Engineer: The target is a PqqD family protein from Alphaproteobacteria: MIRWRRHPEAQATELDGEAFLVRRDRDAILHLNPTATALWRALDEPTSRDELVDVFALAYPEEPADRLTGDLDRALAALVADGMVTTDDE

The starting nanobody, numbered sequentially along its chain, is: QVQLQESGGGLVQAGGSLRLSCAASGNITSTTAMGWYRQAPGKEREFVAGIKNALILYADSVKGRFTISRDNAKNTVYLQMNSLKPEDTAVYYCAAVANLGKDRYWGQGTQVTVSS

Co-folded model of the target and the binder:
Amino acid sequence: MIRWRRHPEAQATELDGEAFLVRRDRDAILHLNPTATALWRALDEPTSRDELVDVFALAYPEEPADRLTGDLDRALAALVADGMVTTDDE
Amino acid sequence: QVQLQESGGGLVQAGGSLRLSCAASGNITSTTAMGWYRQAPGKEREFVAGIKNALILYADSVKGRFTISRDNAKNTVYLQMNSLKPEDTAVYYCAAVANLGKDRYWGQGTQVTVSS
């Protein structure tokens, strides 16, 4: 089971409901759109895809399930690619 | 079939506290996501808080004042509401979601009224 978690060196600052992420060990700044900001907030603890989809379905009830799943998958992939989130295989 | 039964609503003064409960029964597991919504008069139903396993989300308007928790042995989710404000007045609904967002269930609602 794959779990996503925040990178230990990644930090967030929020302005007007949007997060700006920095790696303490790099000069990288990443601005998150609203979906990615919500996802970052959710990763306070290591989390699986099923947990994210079901709880986000509670938070965003107007979004069709397939669209929500696709948006979350893309946001997770982007955060991993930018070095702000890592995965564990349990 | 999943049934959700809310309890614990009532009238409370501003600054006070109230604890809502939602007991779940039927084809539900401890891994089913559960949460709370509210609907104030003349407004759309809005998300308040949700929980599945260790994952917890709060609406910004209640973060720091409300706490969601779950007793898996009883299939019951709780909403502890502290520092209540008149704008928290609403009907509070329990909800459950499973199957990657495809199955959704609602309770009947419980009224919370916060007077000044």
């Amino acid at each position: 089971m794959i779990r996503w978690r925040r990178h230990p060196e990644a930090q967030a600052t929020e302005l007007d409901g949007e997060a700006f992420l920095v790696r303490r060990d790099r000069d990288a700044i990443l601005h998150l759109n609203p979906t990615a900001t919500a996802l970052w907030r959710a990763l306070d603890e290591p989390t699986s895809r099923d947990e994210l989809v079901d709880v986000f379905a509670l938070a965003y009830p107007e979004e069709p399930a397939d669209r929500l799943t696709g948006d979350l998958d893309r946001a997770l992939a982007a955060l991993v690619a930018d070095g702000m989130v890592t995965t564990d295989d349990e | 079939q999943v049934q959700l039964q809310e309890s614990g609503g009532g009238l409370v003064q501003a600054g006070g506290s109230l604890r809502l409960s939602c007991a779940a029964s039927g084809n539900i597991t401890s891994t089913t996501a559960m949460g709370w919504y509210r609907q104030a008069p003349g407004k759309e139903r809005e998300f308040v808080a949700g929980i599945k396993n260790a994952l917890i989300l709060y609406a910004d308007s209640v973060k720091g004042r409300f706490t969601i928790s779950r007793d898996n042995a009883k299939n019951t989710v709780y909403l502890q509401m502290n520092s209540l404000k008149p704008e928290d007045t609403a009907v509070y609904y329990c909800a459950a979601v499973a199957n990657l967002g495809k199955d959704r269930y609602w309770g009947q609602g419980t009224q919370v009224t916060v007077s000044s």

Analyst: All structures and outcomes here are computer predictions, and real binding may differ.

Engineer: The first step changes binder leucine 57 to phenylalanine and valine 97 to leucine. Leu57, in CDR2, rests on target Ala42, Val55 and Phe56, and Val97, in CDR3, on target Asp54 and Leu58. What happens?

Analyst: The pair ranks better and becomes the baseline. Phe57 covers target Ala38, Ala42, Val55 and Ala59, while Leu97 meets target Ala57 and Leu58, though binder Leu100 loses its contacts. Larger side chains probably cover this nonpolar surface more fully, but neither edit can take the credit alone.

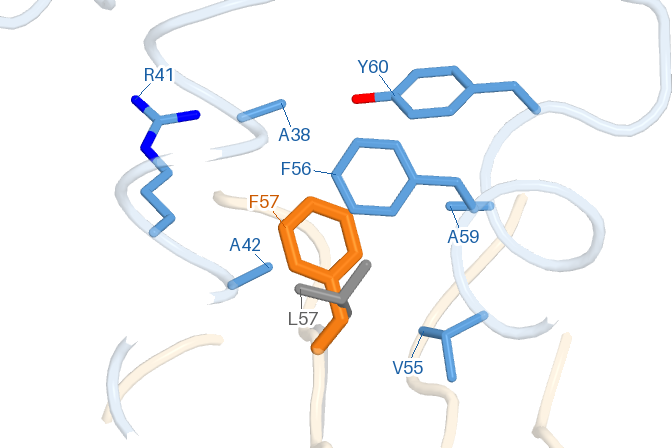
Binder leucine 57 to phenylalanine near target Ala38, Ala42, Val55 and Ala59, with the old side chain gray, the new orange and target residues blue. Here and below, any dashes link polar atoms that lie close in one sampled model; only those that persist from model to model count as bonds in the text.

Engineer: What about binder phenylalanine 57 to methionine, replacing the ring on that alanine-rich patch?

Analyst: It ranks about the same, so Phe57 stays. Methionine touches target Val55, Phe56 and Ala59, suggesting that a long nonpolar chain can substitute for a ring.

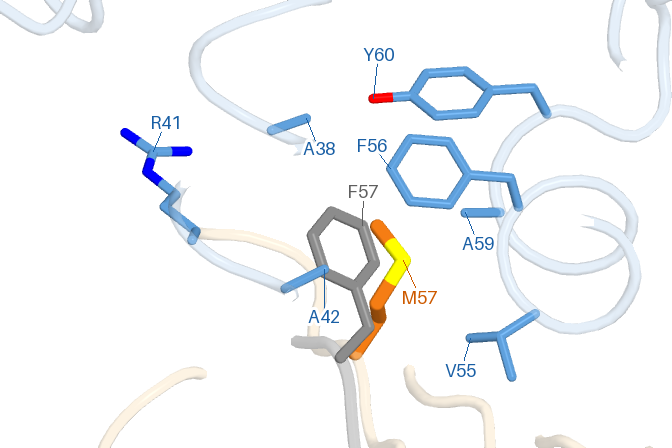
Binder phenylalanine 57 to methionine near target Val55, Phe56 and Ala59.

Engineer: Next are binder leucine 97 to threonine and arginine 104 to valine. Leu97 touches target Ala57 and Leu58. Arg104, also in CDR3, hydrogen-bonds to target Ala57's backbone and lies against Pro61.

Analyst: That ranks far worse. Thr97 keeps only target Leu58, and Val104 makes no lasting contact. Both are probably too short, and valine's side chain cannot donate a hydrogen bond.

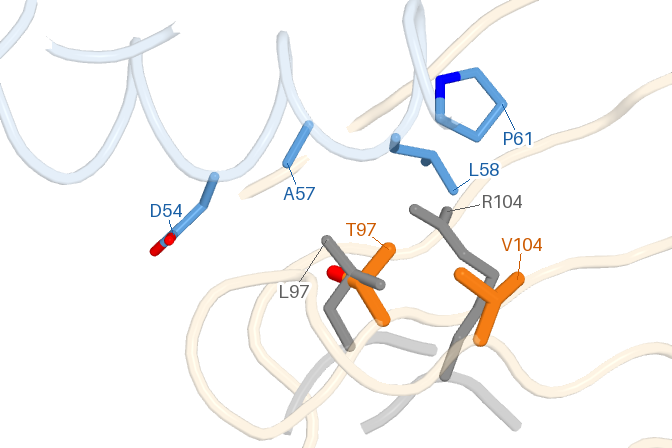
Binder leucine 97 to threonine and arginine 104 to valine near target Ala57, Leu58 and Pro61.

Engineer: And binder asparagine 53 to tyrosine? This CDR2 asparagine touches and hydrogen-bonds to target Glu51.

Analyst: The design ranks far worse. Tyr53 still touches target Glu51, but the hydrogen bond is gone. Tyrosine's hydroxyl likely sits too far out to replace the compact amide.

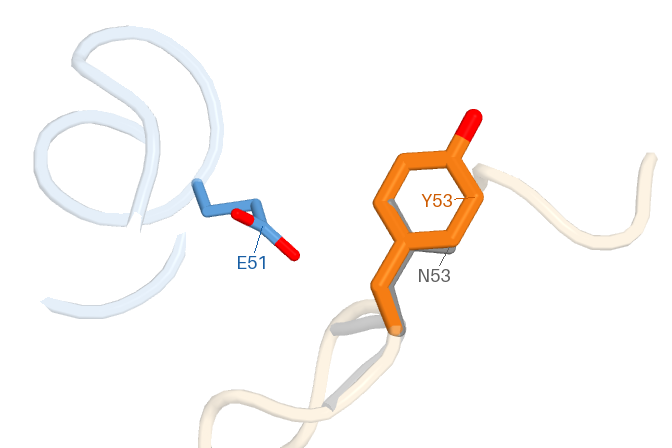
Binder asparagine 53 to tyrosine beside target Glu51.

Engineer: Take binder alanine 33 to tyrosine with lysine 52 to tyrosine. Ala33, in CDR1, touches target Asp54. Lys52, in CDR2, lies against target Glu51 and Asp54 and forms a salt bridge with the latter.

Analyst: Together they rank far worse, and the nanobody shifts. Tyr33 meets target Leu58, while Tyr52 touches target Ala42, Glu51 and Val55 and hydrogen-bonds to Thr47. Binder framework residues Tyr37 and Phe47 lose their hold on target Leu58. The new contacts apparently cannot make up for that and the missing salt bridge.

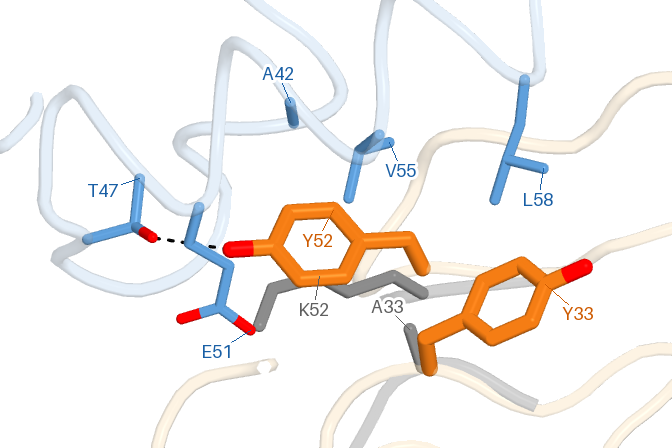
Binder alanine 33 to tyrosine and lysine 52 to tyrosine near target Thr47, Glu51 and Leu58, with the old binder laid onto the new pose.

Engineer: How about binder leucine 97 to tyrosine and arginine 104 to isoleucine? The originals cover target Ala57, Leu58 and Pro61.

Analyst: This ranks far worse than the baseline, with no reliable placement on the target. Isoleucine cannot make arginine's hydrogen bond, and tyrosine may crowd the site, but their effects cannot be separated.

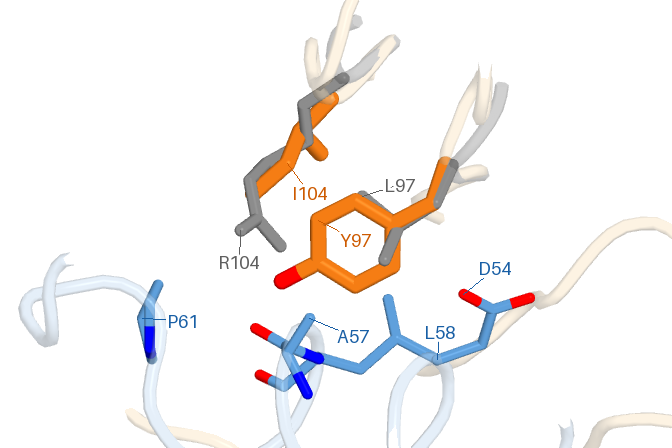
Binder leucine 97 to tyrosine and arginine 104 to isoleucine on the baseline's pose, near target Ala57, Leu58 and Pro61.

Engineer: Now binder glycine 35 to leucine and leucine 55 to isoleucine. Gly35, in CDR1, grazes target Leu58. Leu55, in CDR2, nestles among target Ala42, Thr47, Glu51, Leu52 and Val55.

Analyst: The variant ranks far worse, and its position is uncertain. There may be no room for leucine at 35, or isoleucine's earlier branch may fit poorly at 55.

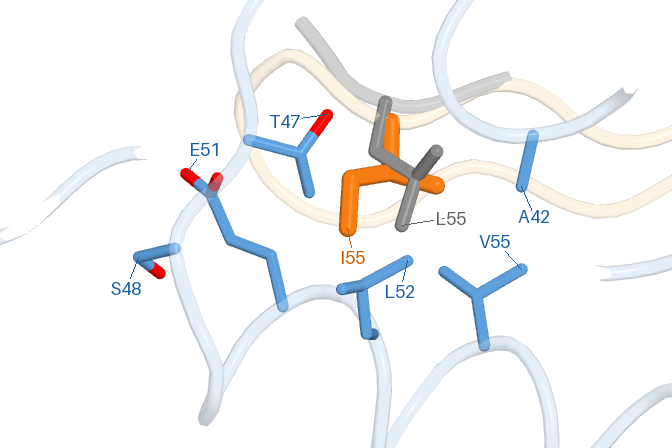
Binder leucine 55 to isoleucine on the baseline's pose, near target Ala42, Glu51, Leu52 and Val55.

Engineer: What does binder glycine 50 to alanine do? This CDR2 glycine only brushes target Val55 and Leu58.

Analyst: It ranks better, so Ala50 joins Phe57 and Leu97 in the baseline. The added methyl group sits against target Leu58, plausibly filling a small gap.

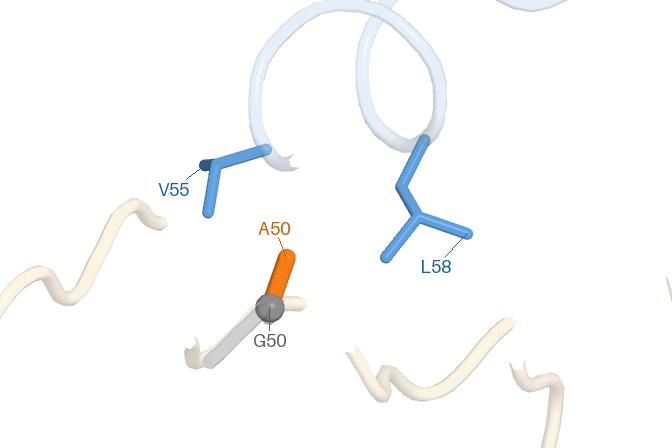
Binder glycine 50 to alanine beside target Val55 and Leu58.

Engineer: Consider binder leucine 55 to methionine with phenylalanine 57 to isoleucine. Leu55 now touches target Ala42, Glu51, Leu52 and Val55, and Phe57 touches target Ala38, Ala42, Val55, Phe56 and Ala59.

Analyst: They rank far worse, and no dependable complex emerges. Both replacements are nonpolar, so shape probably matters here too, though either edit could be responsible.

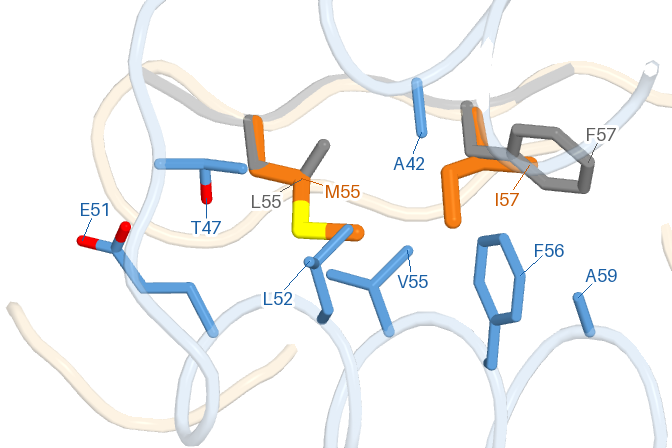
Binder leucine 55 to methionine and phenylalanine 57 to isoleucine on the baseline's pose, near target Ala42, Leu52, Val55 and Phe56.

Engineer: And binder phenylalanine 57 to valine alone, on the patch from target Ala38 to Ala59?

Analyst: Valine ranks worse. It touches only target Val55, and seems to lack the reach of phenylalanine or methionine.

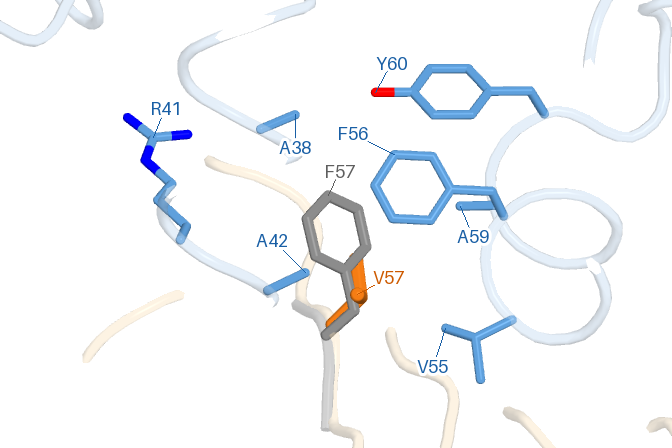
Binder phenylalanine 57 to valine near target Ala38, Val55 and Ala59.

Engineer: This step pairs binder alanine 33 to proline with glycine 35 to tyrosine. Ala33 touches target Asp54, and Gly35 is just within reach of target Leu58.

Analyst: The combination ranks far worse and has no trustworthy pose. Proline may distort the backbone, or tyrosine may overfill the space, as suspected for leucine at 35.

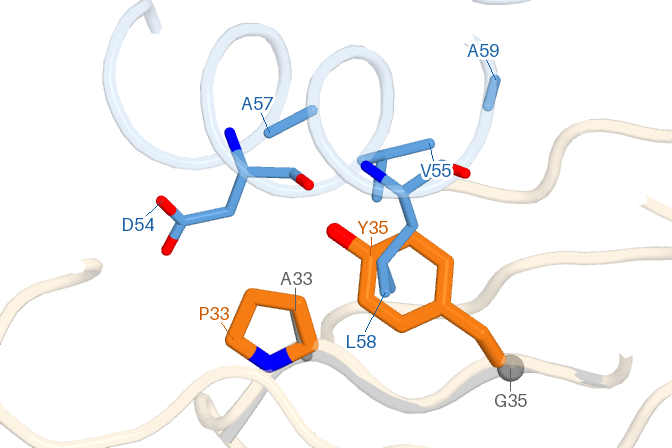
Binder alanine 33 to proline and glycine 35 to tyrosine on the baseline's pose, near target Asp54 and Leu58.

Engineer: What of binder alanine 33 to glycine and arginine 104 to leucine? The alanine meets target Asp54, and the arginine target Pro61 and the backbone of Ala57.

Analyst: That ranks far worse, without a clear placement. Every nonpolar replacement of Arg104 has fared badly, which points to its hydrogen bond, but each came with a second edit. Here, losing Ala33's methyl group could also matter.

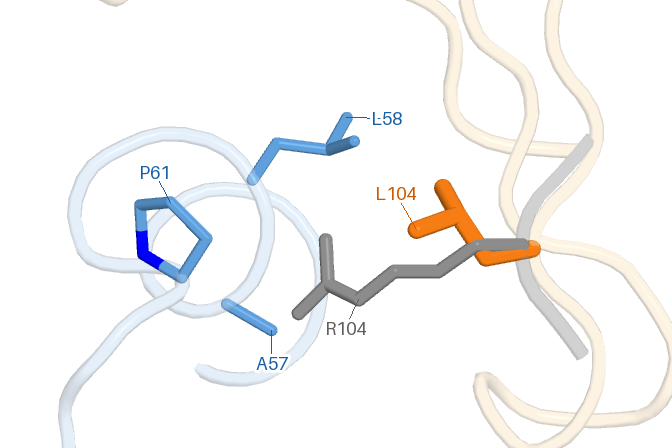
Binder arginine 104 to leucine on the baseline's pose, near target Ala57 and Pro61.

Engineer: Suppose we take binder phenylalanine 57 to leucine and leucine 97 to valine, restoring both starting residues. Phe57 spans its nonpolar patch, and Leu97 touches target Asp54, Ala57 and Leu58.

Analyst: The reversal ranks worse. Leu57 misses target Ala38 and Ala59, and Val97 misses target Ala57. Binder Tyr37 and Leu100 regain some contacts, but the larger pair's coverage seems to count for more, as in the first step.

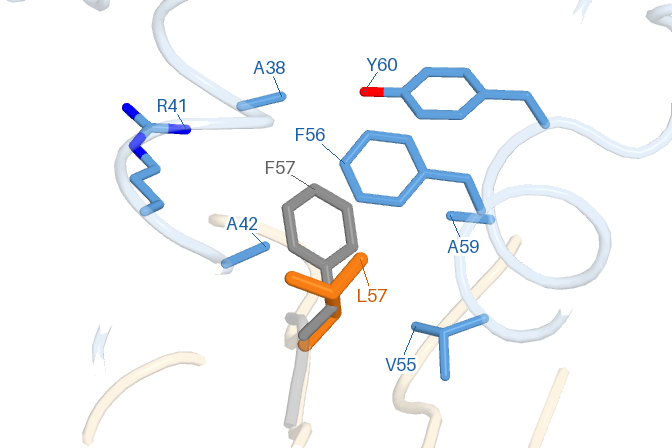
Binder phenylalanine 57 to leucine near target Ala38, Ala42, Val55 and Ala59.

Engineer: How does binder phenylalanine 57 to threonine fare, in place of the ring against target Val55 and its neighbors?

Analyst: It ranks far worse. Like valine, threonine reaches only target Val55. Since they are similar in size, the steeper drop probably comes from placing a hydroxyl on a nonpolar surface.

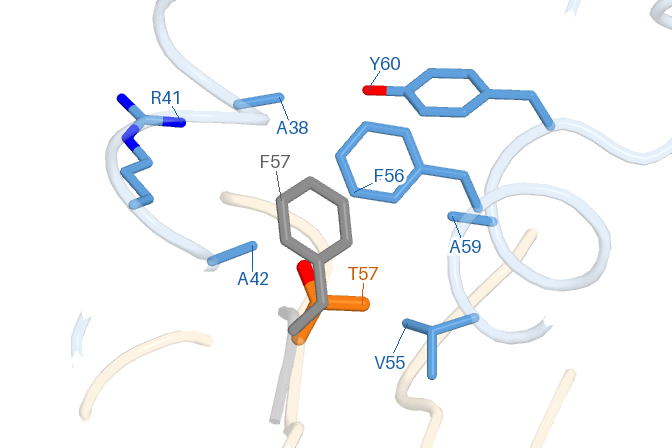
Binder phenylalanine 57 to threonine near target Val55, Phe56 and Ala59.

Engineer: And binder phenylalanine 57 to aspartate, facing the same target alanines, Val55 and Phe56?

Analyst: Aspartate ranks far worse, leaving the nanobody's position unresolved. Burying a short, charged side chain there is likely costly.

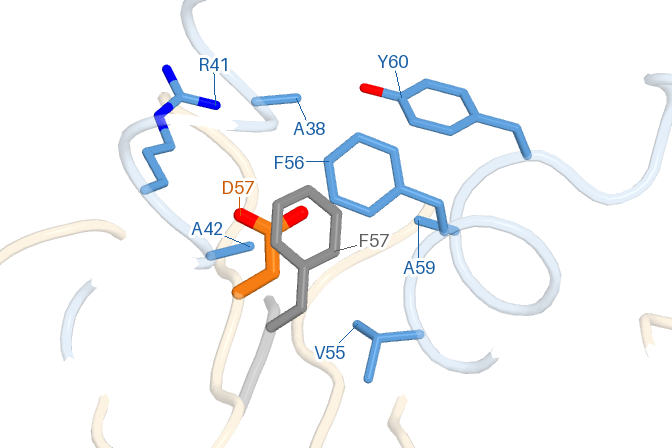
Binder phenylalanine 57 to aspartate on the baseline's pose, near target Ala42, Val55 and Phe56.

Engineer: Then binder lysine 52 to isoleucine with leucine 55 to isoleucine? Lys52 forms the salt bridge with target Asp54, and Leu55 sits among target Ala42, Glu51, Leu52 and Val55.

Analyst: These rank far worse, with no convincing pose. Isoleucine at 52 leaves the target's acidic residues without that positive partner, and the edit at 55 may add a poor fit.

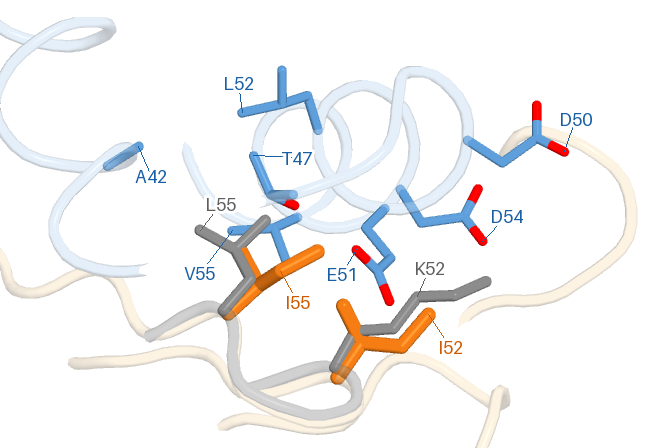
Binder lysine 52 to isoleucine and leucine 55 to isoleucine on the baseline's pose, near target Glu51, Asp54 and Val55.

Engineer: What about binder lysine 52 to histidine alone, where the lysine meets target Glu51 and Asp54?

Analyst: Histidine ranks far worse. It touches both, but a hydrogen bond to target Asp54 replaces the salt bridge. Binder Ala33 also loses target Asp54, and binder Phe57 loses target Phe56. Histidine is mostly uncharged at neutral pH, so positive charge appears important, consistent with the tyrosine and isoleucine variants.

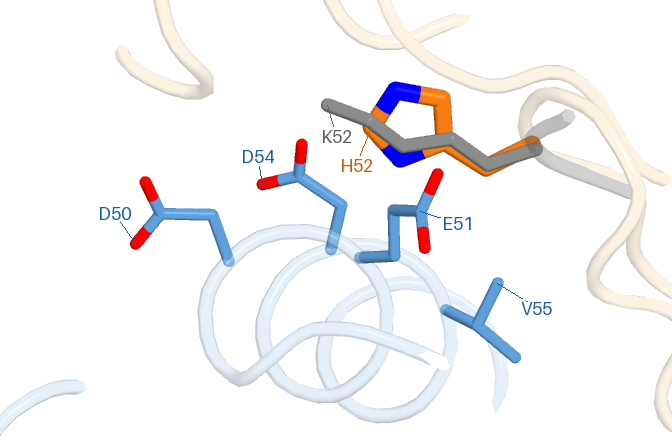
Binder lysine 52 to histidine beside target Glu51 and Asp54.

Engineer: Which design is best overall?

Analyst: The one carrying glycine 50 to alanine, leucine 57 to phenylalanine and valine 97 to leucine. It ranks better than the start, and its predicted interface is moderately confident: QVQLQESGGGLVQAGGSLRLSCAASGNITSTTAMGWYRQAPGKEREFVAAIKNALIFYADSVKGRFTISRDNAKNTVYLQMNSLKPEDTAVYYCAALANLGKDRYWGQGTQVTVSS

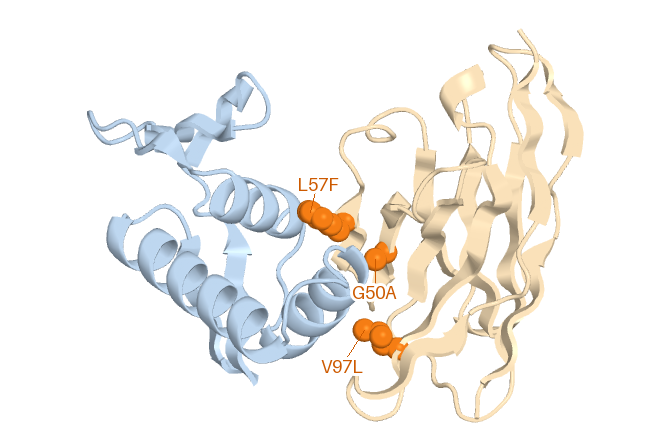
The whole final complex, with the target pale blue, the binder pale orange and the side chains changed from the start as orange spheres.

Engineer: What does this target want from a binder?

Analyst: The predictions favor close nonpolar coverage of its helices around Ala42, Val55 and Leu58. On the binder, that means phenylalanine or methionine at 57, alanine at 50, and leucines at 55 and 97, though the leucines are judged only from paired edits. Binder Tyr37 and Phe47 also hold target Leu58.

Around that core, they favor binder Lys52's positive charge against target Asp54, binder Asn53's hydrogen bond to target Glu51, and probably binder Arg104's bond to the backbone of target Ala57. Binder Asp60 also pairs with target Arg41, but no step tests it.

They disfavor short or polar side chains at binder position 57, uncharged ones at 52 and tyrosine at 53. Paired edits also caution against bulk at 33 or 35 and nonpolar replacements at 104.